# Substitutions at the interface of a minibinder and a nucleotidyltransferase domain

The binder covers a surface of strands, flanking helices and loops, where exposed hydrophobic side chains lie among polar and charged groups. This surface belongs to a polymerase beta nucleotidyltransferase domain-containing protein from Hyphomicrobiales, and the binder is a helical miniprotein of 67 residues.

Target sequence: MASRVHSPALRGGLHIDPAVEMAAVRLAEATDAEAIVLFGSRARGDNDGASDWDLCVILPDNVEWGRFTPVTLWPLVSDLGIPIQVVPIRRSVFEEKKTGINNLSHDIARDGVVIHGRPDRTASP

Starting binder sequence: QSPSEKRLRAFYEIQDKLVEIYNKVKGDPEKAELILKIASFVSQNFDDDTIFKALEEVKKLYELVFQ

Co-folded model of the target and the binder:
């Protein structure tokens, strides 16, 4: 059962700032990302008003190492007026690590809400 | 602070320091590329065994660059 990209205001009451949706589109277009996943306190609903918007960028595996990093991607989202953080991860790495423990990929798989693209390589609607 | 919050905070501290280092060294293409490869490595290897060691190494690098 795969998640679908929906209007953020309709995901079980989860509020997603329109600037976050814009960030997701910019990141996906720049990286050809397979998915953009909101995670962290904003996805869990236990955030406060100052909390970061944590976005995971699920990259195609053929991306050259070092090309898409938080350092190079942050400029795409830094002018949107809200605190957005970006975590780029290759699809195969995310799939490998999401079933483990004590790592960010597991945390993202546990809490994440897909806001753009597909939730995993093997998922189907 | 929960374990998942600790690793996420460590990840962001690493990346913030790498941005500062990158901006300091970006006039040298070889150093700039090295910093970007470190950032990519941390993004792919953020289990607890790796992330907290990487934080300590990045802090040392930061001090060397900004001494």
């Amino acid at each position: 059962m795969a998640s679908r990209v929906h209007s953020p205001a309709l995901r079980g009451g989860l509020h997603i700032d329109p600037a976050v949706e814009m960030a997701a589109v910019r990141l996906a277009e720049a990286t050809d990302a397979e998915a953009i996943v909101l995670f962290g306190s904003r996805a869990r609903g236990d955030n406060d008003g100052a909390s970061d918007w944590d976005l995971c960028v699920i990259l195609p595996d053929n991306v050259e190492w070092g090309r898409f990093t938080p350092v190079t991607l942050w400029p795409l989202v830094s002018d949107l007026g809200i605190p957005i953080q970006v975590v780029p991860i290759r699809r195969s790495v995310f799939e490998e690590k999401k079933t483990g423990i004590n790592n960010l990929s597991h945390d993202i798989a546990r809490d994440g809400v897909v806001i753009h693209g597909r939730p995993d390589r093997t998922a189907s609607p | 602070q929960s374990p998942s919050e600790k690793r996420l905070r460590a990840f962001y501290e690493i990346q913030d320091k790498l941005v500062e280092i990158y901006n300091k060294v970006k006039g040298d293409p070889e150093k700039a590329e090295l910093i970007l490869k470190i950032a990519s490595f941390v993004s792919q290897n953020f289990d607890d065994d790796t992330i907290f060691k990487a934080l300590e190494e990045v802090k040392k690098l930061y001090e060397l660059v900004f001494q």

The binder's first helix crosses target P70, V87 and L104, while its second meets target W65, T69 and I89. The following loop and the start of the third helix lie against target N102 to S105. All structures and binding changes here are computed predictions, not laboratory measurements. Each step makes one substitution in the parent sequence, meaning the best design so far.

## Step 1: S40→D

As long as S40→D is included, the binder is predicted to outbind the parent sequence by a wide margin. In the second helix, serine rests on target W65 and hydrogen-bonds to it and to the backbone of target G66. Aspartate gives up the W65 bond, keeps the backbone bond, lies against target G66 and T69, and forms a salt bridge with target R90. Binder L36 also reaches target G66. The new charge pair, which serine cannot make, probably explains the gain. The substitution is carried forward.

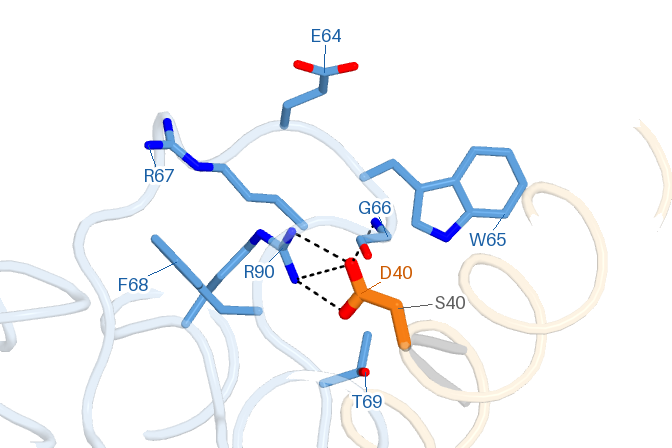
S40→D beside target W65, G66, T69 and R90, with the old side chain in gray, the new one in orange and target residues in blue. Throughout, dashed lines are the polar contacts of just the one model drawn; the text goes by what most predictions agree on, which may be fewer bonds.

## Step 2: K37→R

K37→R versus the parent sequence is a tie in predicted binding. Lysine and arginine both lean on target W65 from the second helix, and binder D47 moves into contact with target N103. One long, positive side chain seems to serve as well as the other, so K37 stays.

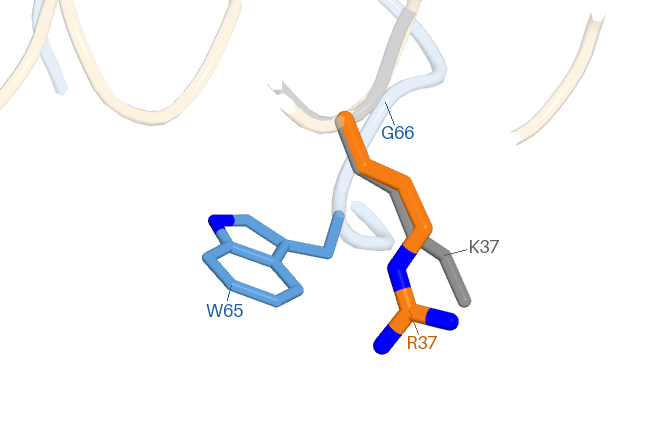
K37→R beside target W65 and G66.

## Step 3: Y22→F

Should the binder carry Y22→F, its affinity is expected to hold steady. Either ring touches target V71 from the first helix. The tyrosine hydroxyl makes no hydrogen bond to the target, which may be why its removal matters little. The parent sequence keeps Y22.

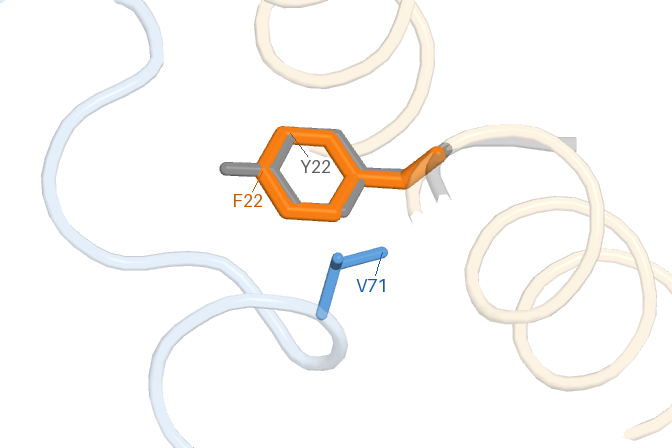
Y22→F next to target V71.

## Step 4: D47→A

With D47→A, modelled binding holds steady. This loop aspartate only grazes target N102 and N103 in the parent sequence, whereas alanine sits against N103. Binder R7 loses its contact with target N103 and its salt bridge to target D107, and binder D48 loses its backbone hydrogen bond to target N102. The contacts do not explain why these losses are tolerated. D47 is retained.

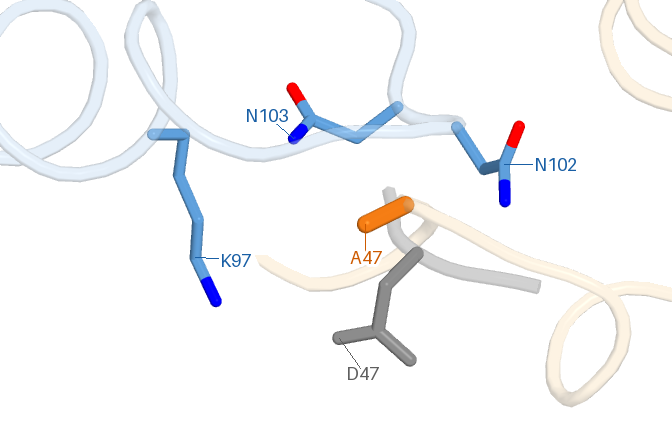
D47→A near target K97, N102 and N103.

## Step 5: Q15→K

The predicted affinity of the Q15→K variant, set against the parent sequence, comes out ahead. Glutamine in the first helix touches only target P70. Lysine keeps that contact, extends to target W74 and hydrogen-bonds to target Q85. Nearby, binder V19, A39 and S43 gain contacts with target W74, V71 and P70, respectively.

Lysine plausibly suits this site because its methylene groups can lie along nonpolar rings while its amino group reaches a polar partner. K15 joins D40 in the parent sequence.

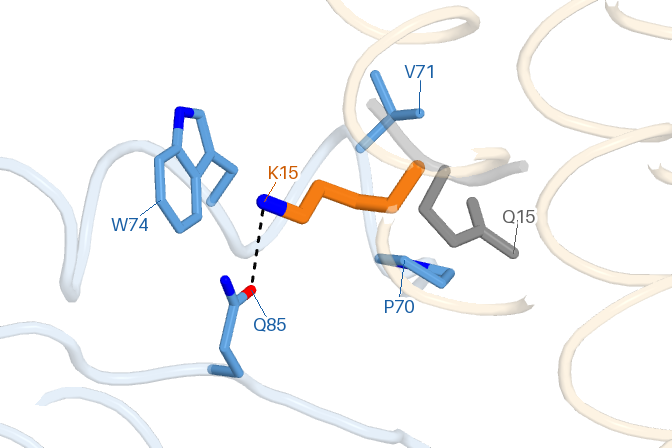
Q15→K among target P70, V71, W74 and Q85.

## Step 6: Y12→F

As long as Y12→F is included, the binder tracks the parent sequence closely in computed binding. Tyrosine, in the first helix, lies over target strand residues D54 and Q85 and hydrogen-bonds to D54. Phenylalanine covers the same residues without that bond, suggesting that the hydroxyl adds little. Y12 stays.

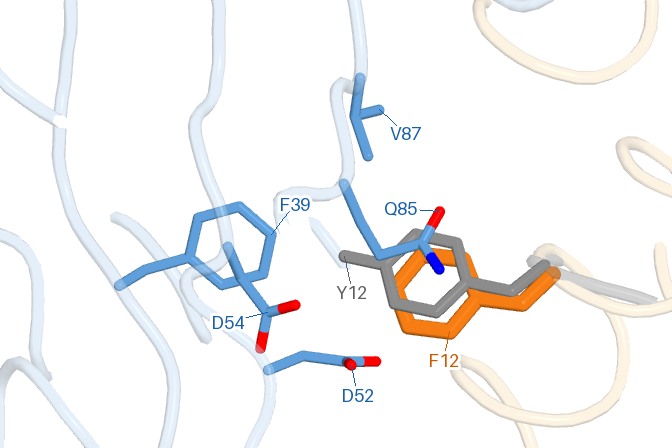
Y12→F near target D54, Q85 and V87.

## Step 7: Y12→W

Between Y12→W and the parent sequence, predicted binding is a draw. Tryptophan also covers target D54 and Q85 without the hydrogen bond, while binder S43 loses its packing against target P88. The site appears to accept aromatic rings of different sizes, and tyrosine again remains.

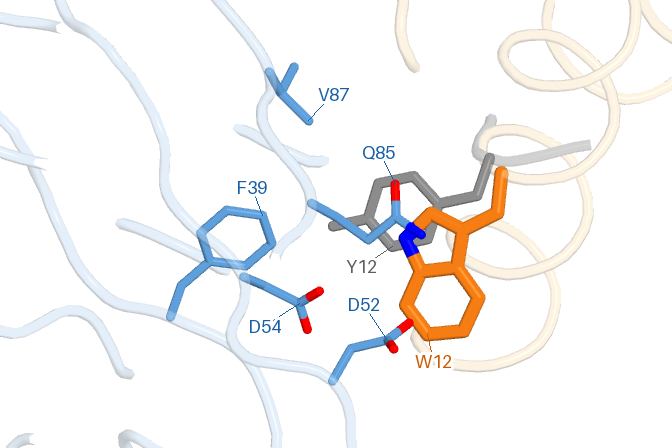
Y12→W near target D54, Q85 and V87.

## Step 8: Q44→E

Should the binder carry Q44→E, its modelled affinity stays about the same. Glutamine in the second helix touches target I89 and hydrogen-bonds to the backbone of target P88 and R90. Glutamate, lacking the amide donor, loses the P88 bond. Its gains include a salt bridge with target R90, contact with target V93 and a hydrogen bond from its own backbone to target K97.

These changes may offset one another, and a further acid may offer little when target R90 already pairs with binder D40. Q44 is kept.

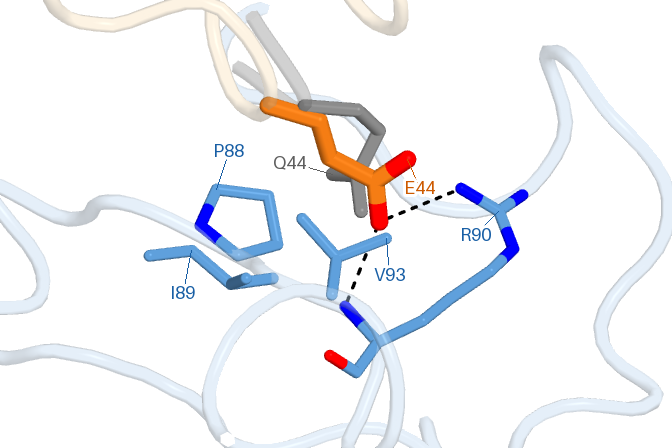
Q44→E alongside target P88, I89, R90 and V93.

## Step 9: A39→V

With A39→V, predicted binding weakens. Alanine in the second helix fits against target T69 and V71. Valine touches target P70 as well, but binder S43 loses that same proline and binder V19 loses target W74. The branched side chain may wedge the surfaces apart, so that a contact gained locally costs others nearby. A39 remains.

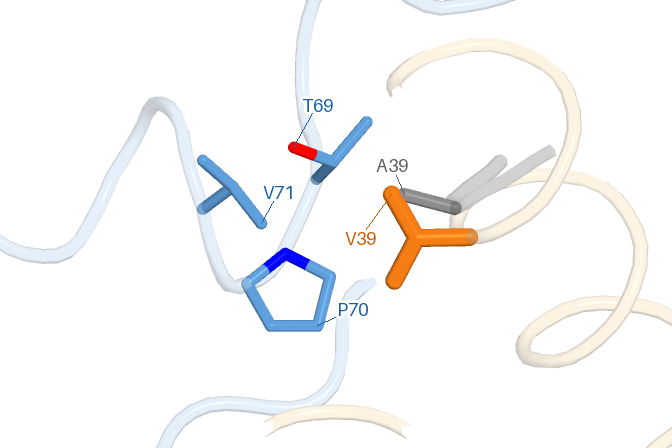
A39→V facing target T69, P70 and V71.

## Step 10: F46→H

Set against the parent sequence, the F46→H variant comes out ahead in computed affinity. The loop phenylalanine contacts target V87 and L104, and its backbone hydrogen-bonds to that of L104. Histidine leaves V87, preserves the L104 interactions and nestles against target I89, K97, N103 and S105, hydrogen-bonding to both the side chain and backbone of S105. Binder R7 also gains a hydrogen bond to target N102, and binder I51 meets target L104.

The imidazole ring offers a flat face together with polar nitrogens, which likely suits this partly polar site. H46 is carried forward.

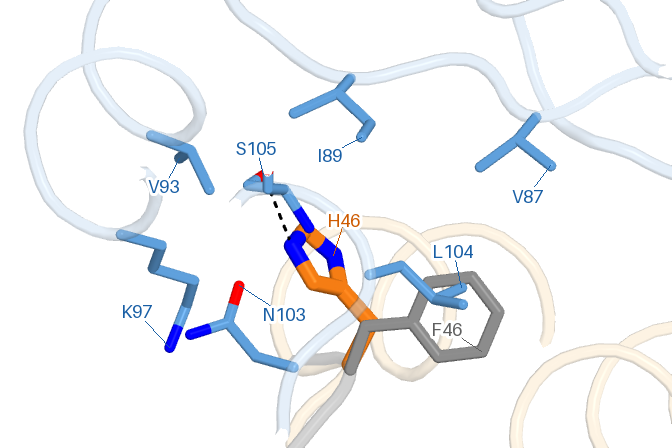
F46→H among target V87, I89, K97, N103, L104 and S105.

## Step 11: H46→W

As long as H46→W is included, the binder is expected to underperform the parent sequence. Tryptophan reaches target V87 and I108 and still touches I89, L104 and S105, but the hydrogen bonds to target L104 and S105 disappear, as do the contacts with target K97 and N103. Binder R7 and I51 lose the interactions that accompany histidine. Extra hydrophobic surface apparently cannot replace well-placed polar bonds here, and H46 stays.

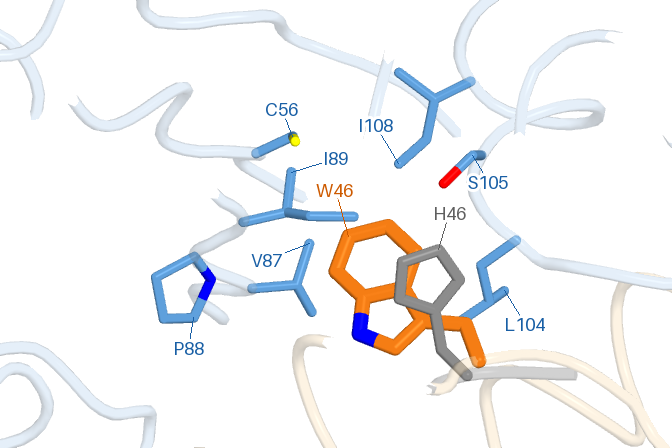
H46→W among target V87, I89, L104, S105 and I108.

## Step 12: A39→F

In A39→F versus the parent sequence, the predicted binding advantage goes to the parent. Like valine, phenylalanine adds target P70 to alanine's contacts. Again binder S43 parts from target P70, and now both binder K15 and V19 part from target W74. The similar behavior of two differently shaped side chains suggests a shortage of room. A39 is retained.

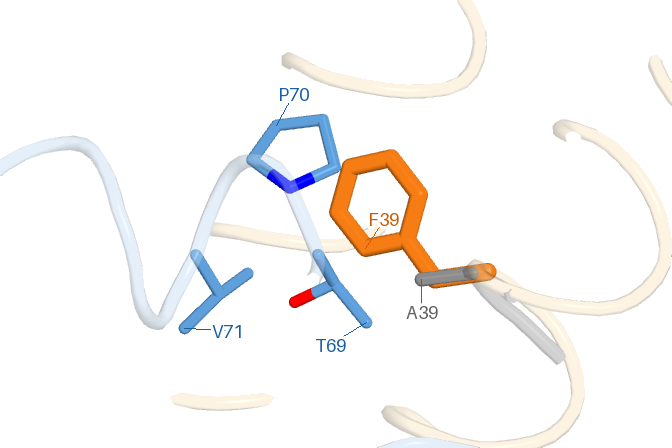
A39→F facing target T69, P70 and V71.

## Step 13: L8→Y

Should the binder carry L8→Y, its affinity is predicted to hold steady. Leucine in the first helix rests on target F39 and L104. Tyrosine keeps both and hydrogen-bonds to target D107, but binder R7 loses its bond to target N102 and binder Y12 loses contact with target V87. The gain and losses may cancel, and L8 stays.

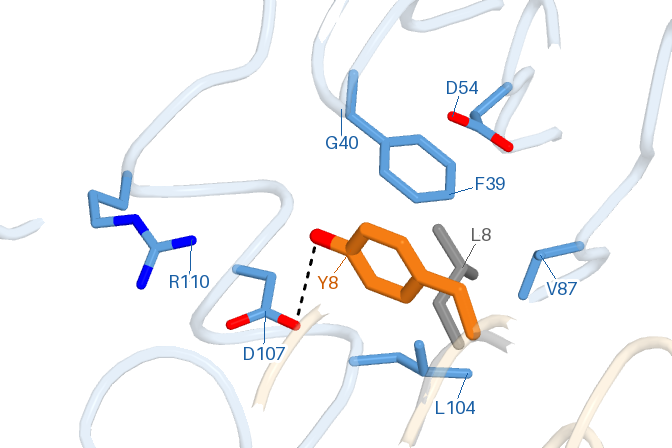
L8→Y near target F39, L104 and D107.

## Step 14: K37→Y

With K37→Y, computed binding is essentially unchanged. Lysine only brushes target W65 and G66 in the current parent sequence, whereas tyrosine lies against both. Since neither this closer contact nor arginine helps, position 37 is probably peripheral. K37 remains.

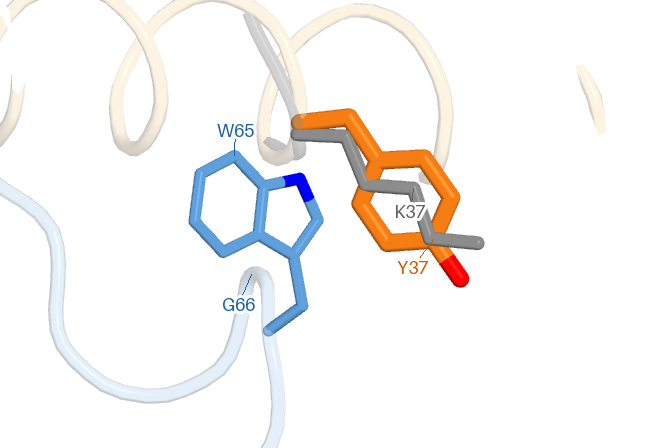
K37→Y beside target W65 and G66.

## Step 15: V19→Y

The modelled affinity of the V19→Y variant, set against the parent sequence, comes out even. Valine in the first helix contacts target V71 and W74, and tyrosine extends this to target P75. There seems to be room for a ring but little reward for it, so V19 is kept.

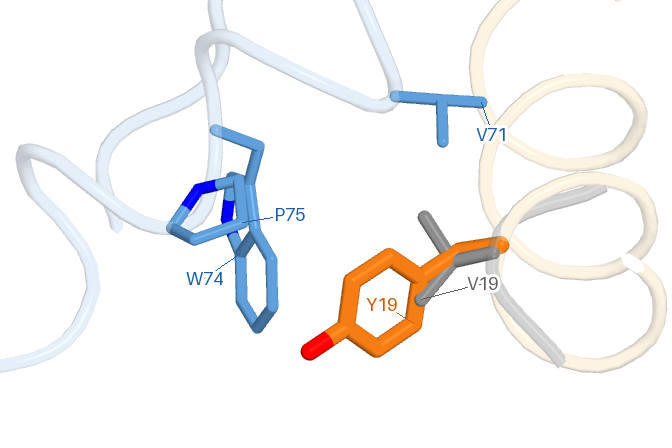
V19→Y next to target V71, W74 and P75.

## Step 16: D48→N

As long as D48→N is included, predicted binding stays close to that of the parent sequence. At the start of the third helix, both residues touch target N102 and share a backbone-to-backbone hydrogen bond with it, an interaction that needs no side-chain charge. Binder S4 and R7 lose hydrogen bonds to target D107 and N102, respectively, without evident cost. D48 stays.

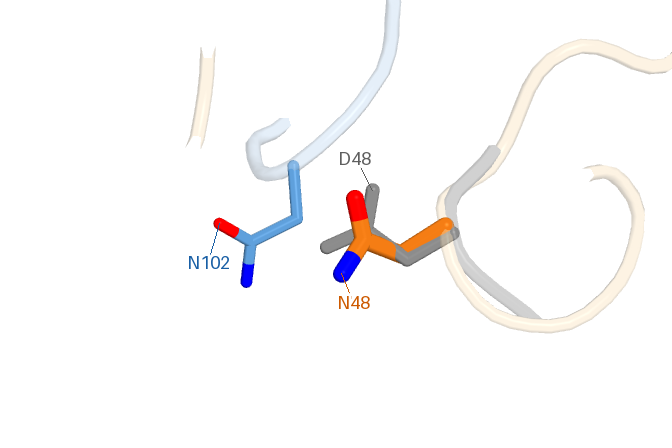
D48→N beside target N102.

## Step 17: A39→G

A39→G versus the parent sequence ends in a tie for modelled binding. Glycine gives up alanine's packing on target T69 and V71 and only skims T69 and P70, while binder L18 comes into contact with target V71. Together with the valine and phenylalanine results, this suggests that being small matters more here than the methyl group's own contacts. The parent sequence keeps A39.

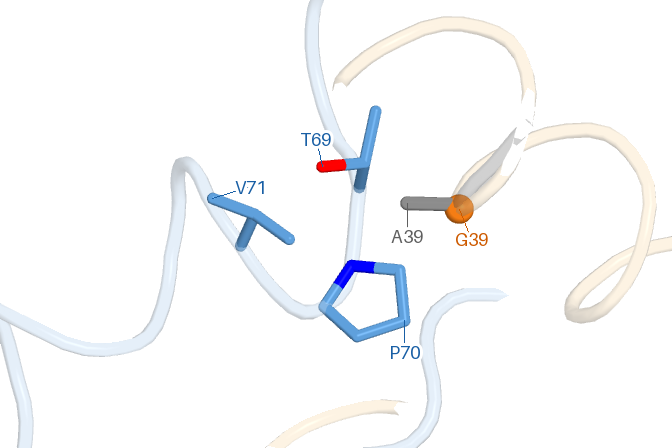
A39→G facing target T69, P70 and V71.

## Step 18: L36→Y

Should the binder carry L36→Y, its expected affinity remains level. From the second helix, both side chains cover target G66, V71 and T72, and the variant also brings binder L18 against target V71. The ring appears to do the same work as leucine, and L36 is retained.

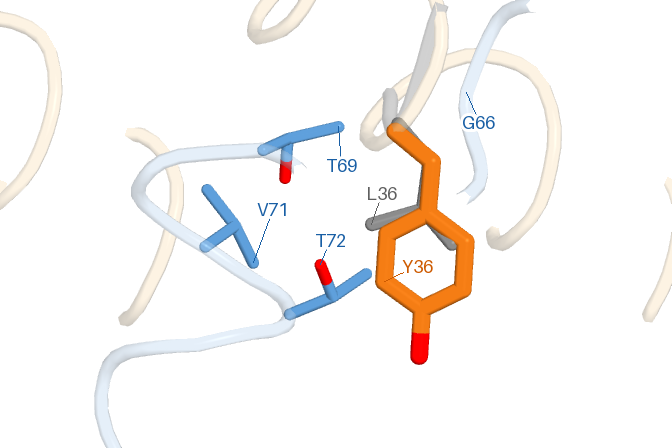
L36→Y near target G66, T69, V71 and T72.

## Step 19: S43→A

With S43→A, predicted binding holds steady. Serine in the second helix touches target P70 and hydrogen-bonds to the backbone of target P88. Alanine keeps only the P70 contact, and binder A39 loses target T69. The hydrogen bond may yield little net benefit because its partners can also bond to water. S43 stays.

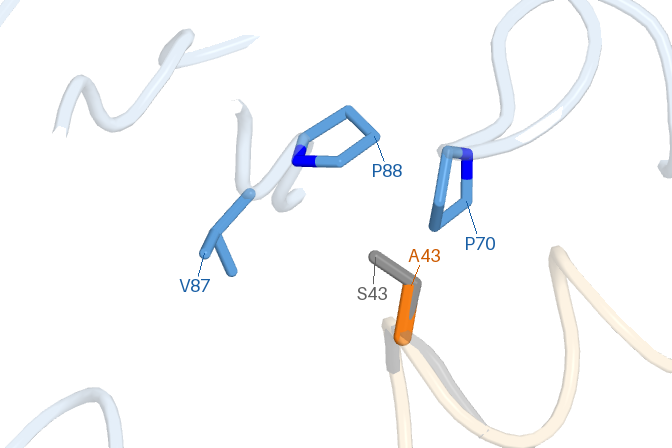
S43→A beside target P70, V87 and P88.

## The resulting design

The best design carries Q15→K/S40→D/F46→H and is predicted to bind far better than the starting sequence, with a confidently modelled interface.

Final binder sequence: QSPSEKRLRAFYEIKDKLVEIYNKVKGDPEKAELILKIADFVSQNHDDDTIFKALEEVKKLYELVFQ

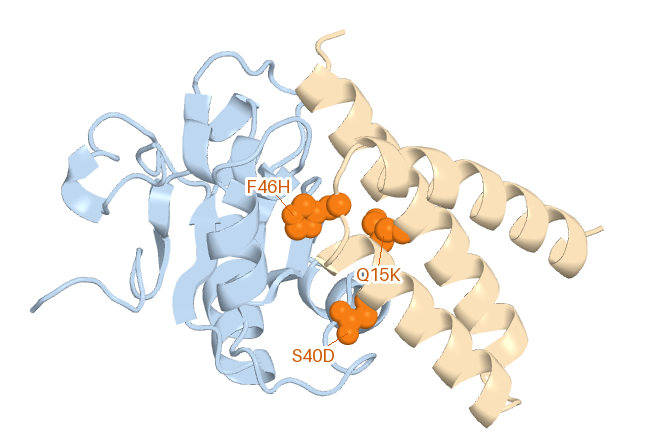
The final complex, with the target in pale blue, the binder in pale orange and the side chains of Q15→K/S40→D/F46→H as orange spheres.

## What this target wants from a binder

The predictions favor side chains that combine packing with a specific polar partner. Aspartate at binder position 40, paired with target R90, gives the largest predicted gain. Lysine at 15 spans target P70 and W74 to reach Q85, and histidine at 46 fits against target L104 while hydrogen-bonding to S105.

Around these, binder L8, F11, Y12, V19, Y22 and L36 supply a largely hydrophobic footing, although F11 is never varied. Position 12 accepts each aromatic residue tried, position 22 accepts phenylalanine, and positions 8, 19 and 36 take tyrosine without benefit. The substitutions tried at binder positions 37, 43, 44, 47 and 48 also make little predicted difference, so an added contact or salt bridge is no assurance of a gain.

The predictions disfavor added bulk at two binder positions: valine or phenylalanine at 39, and tryptophan in place of histidine at 46. They favor keeping position 39 as small as alanine or glycine, opposite target T69 to V71, and giving position 46 a compact ring that can form hydrogen bonds.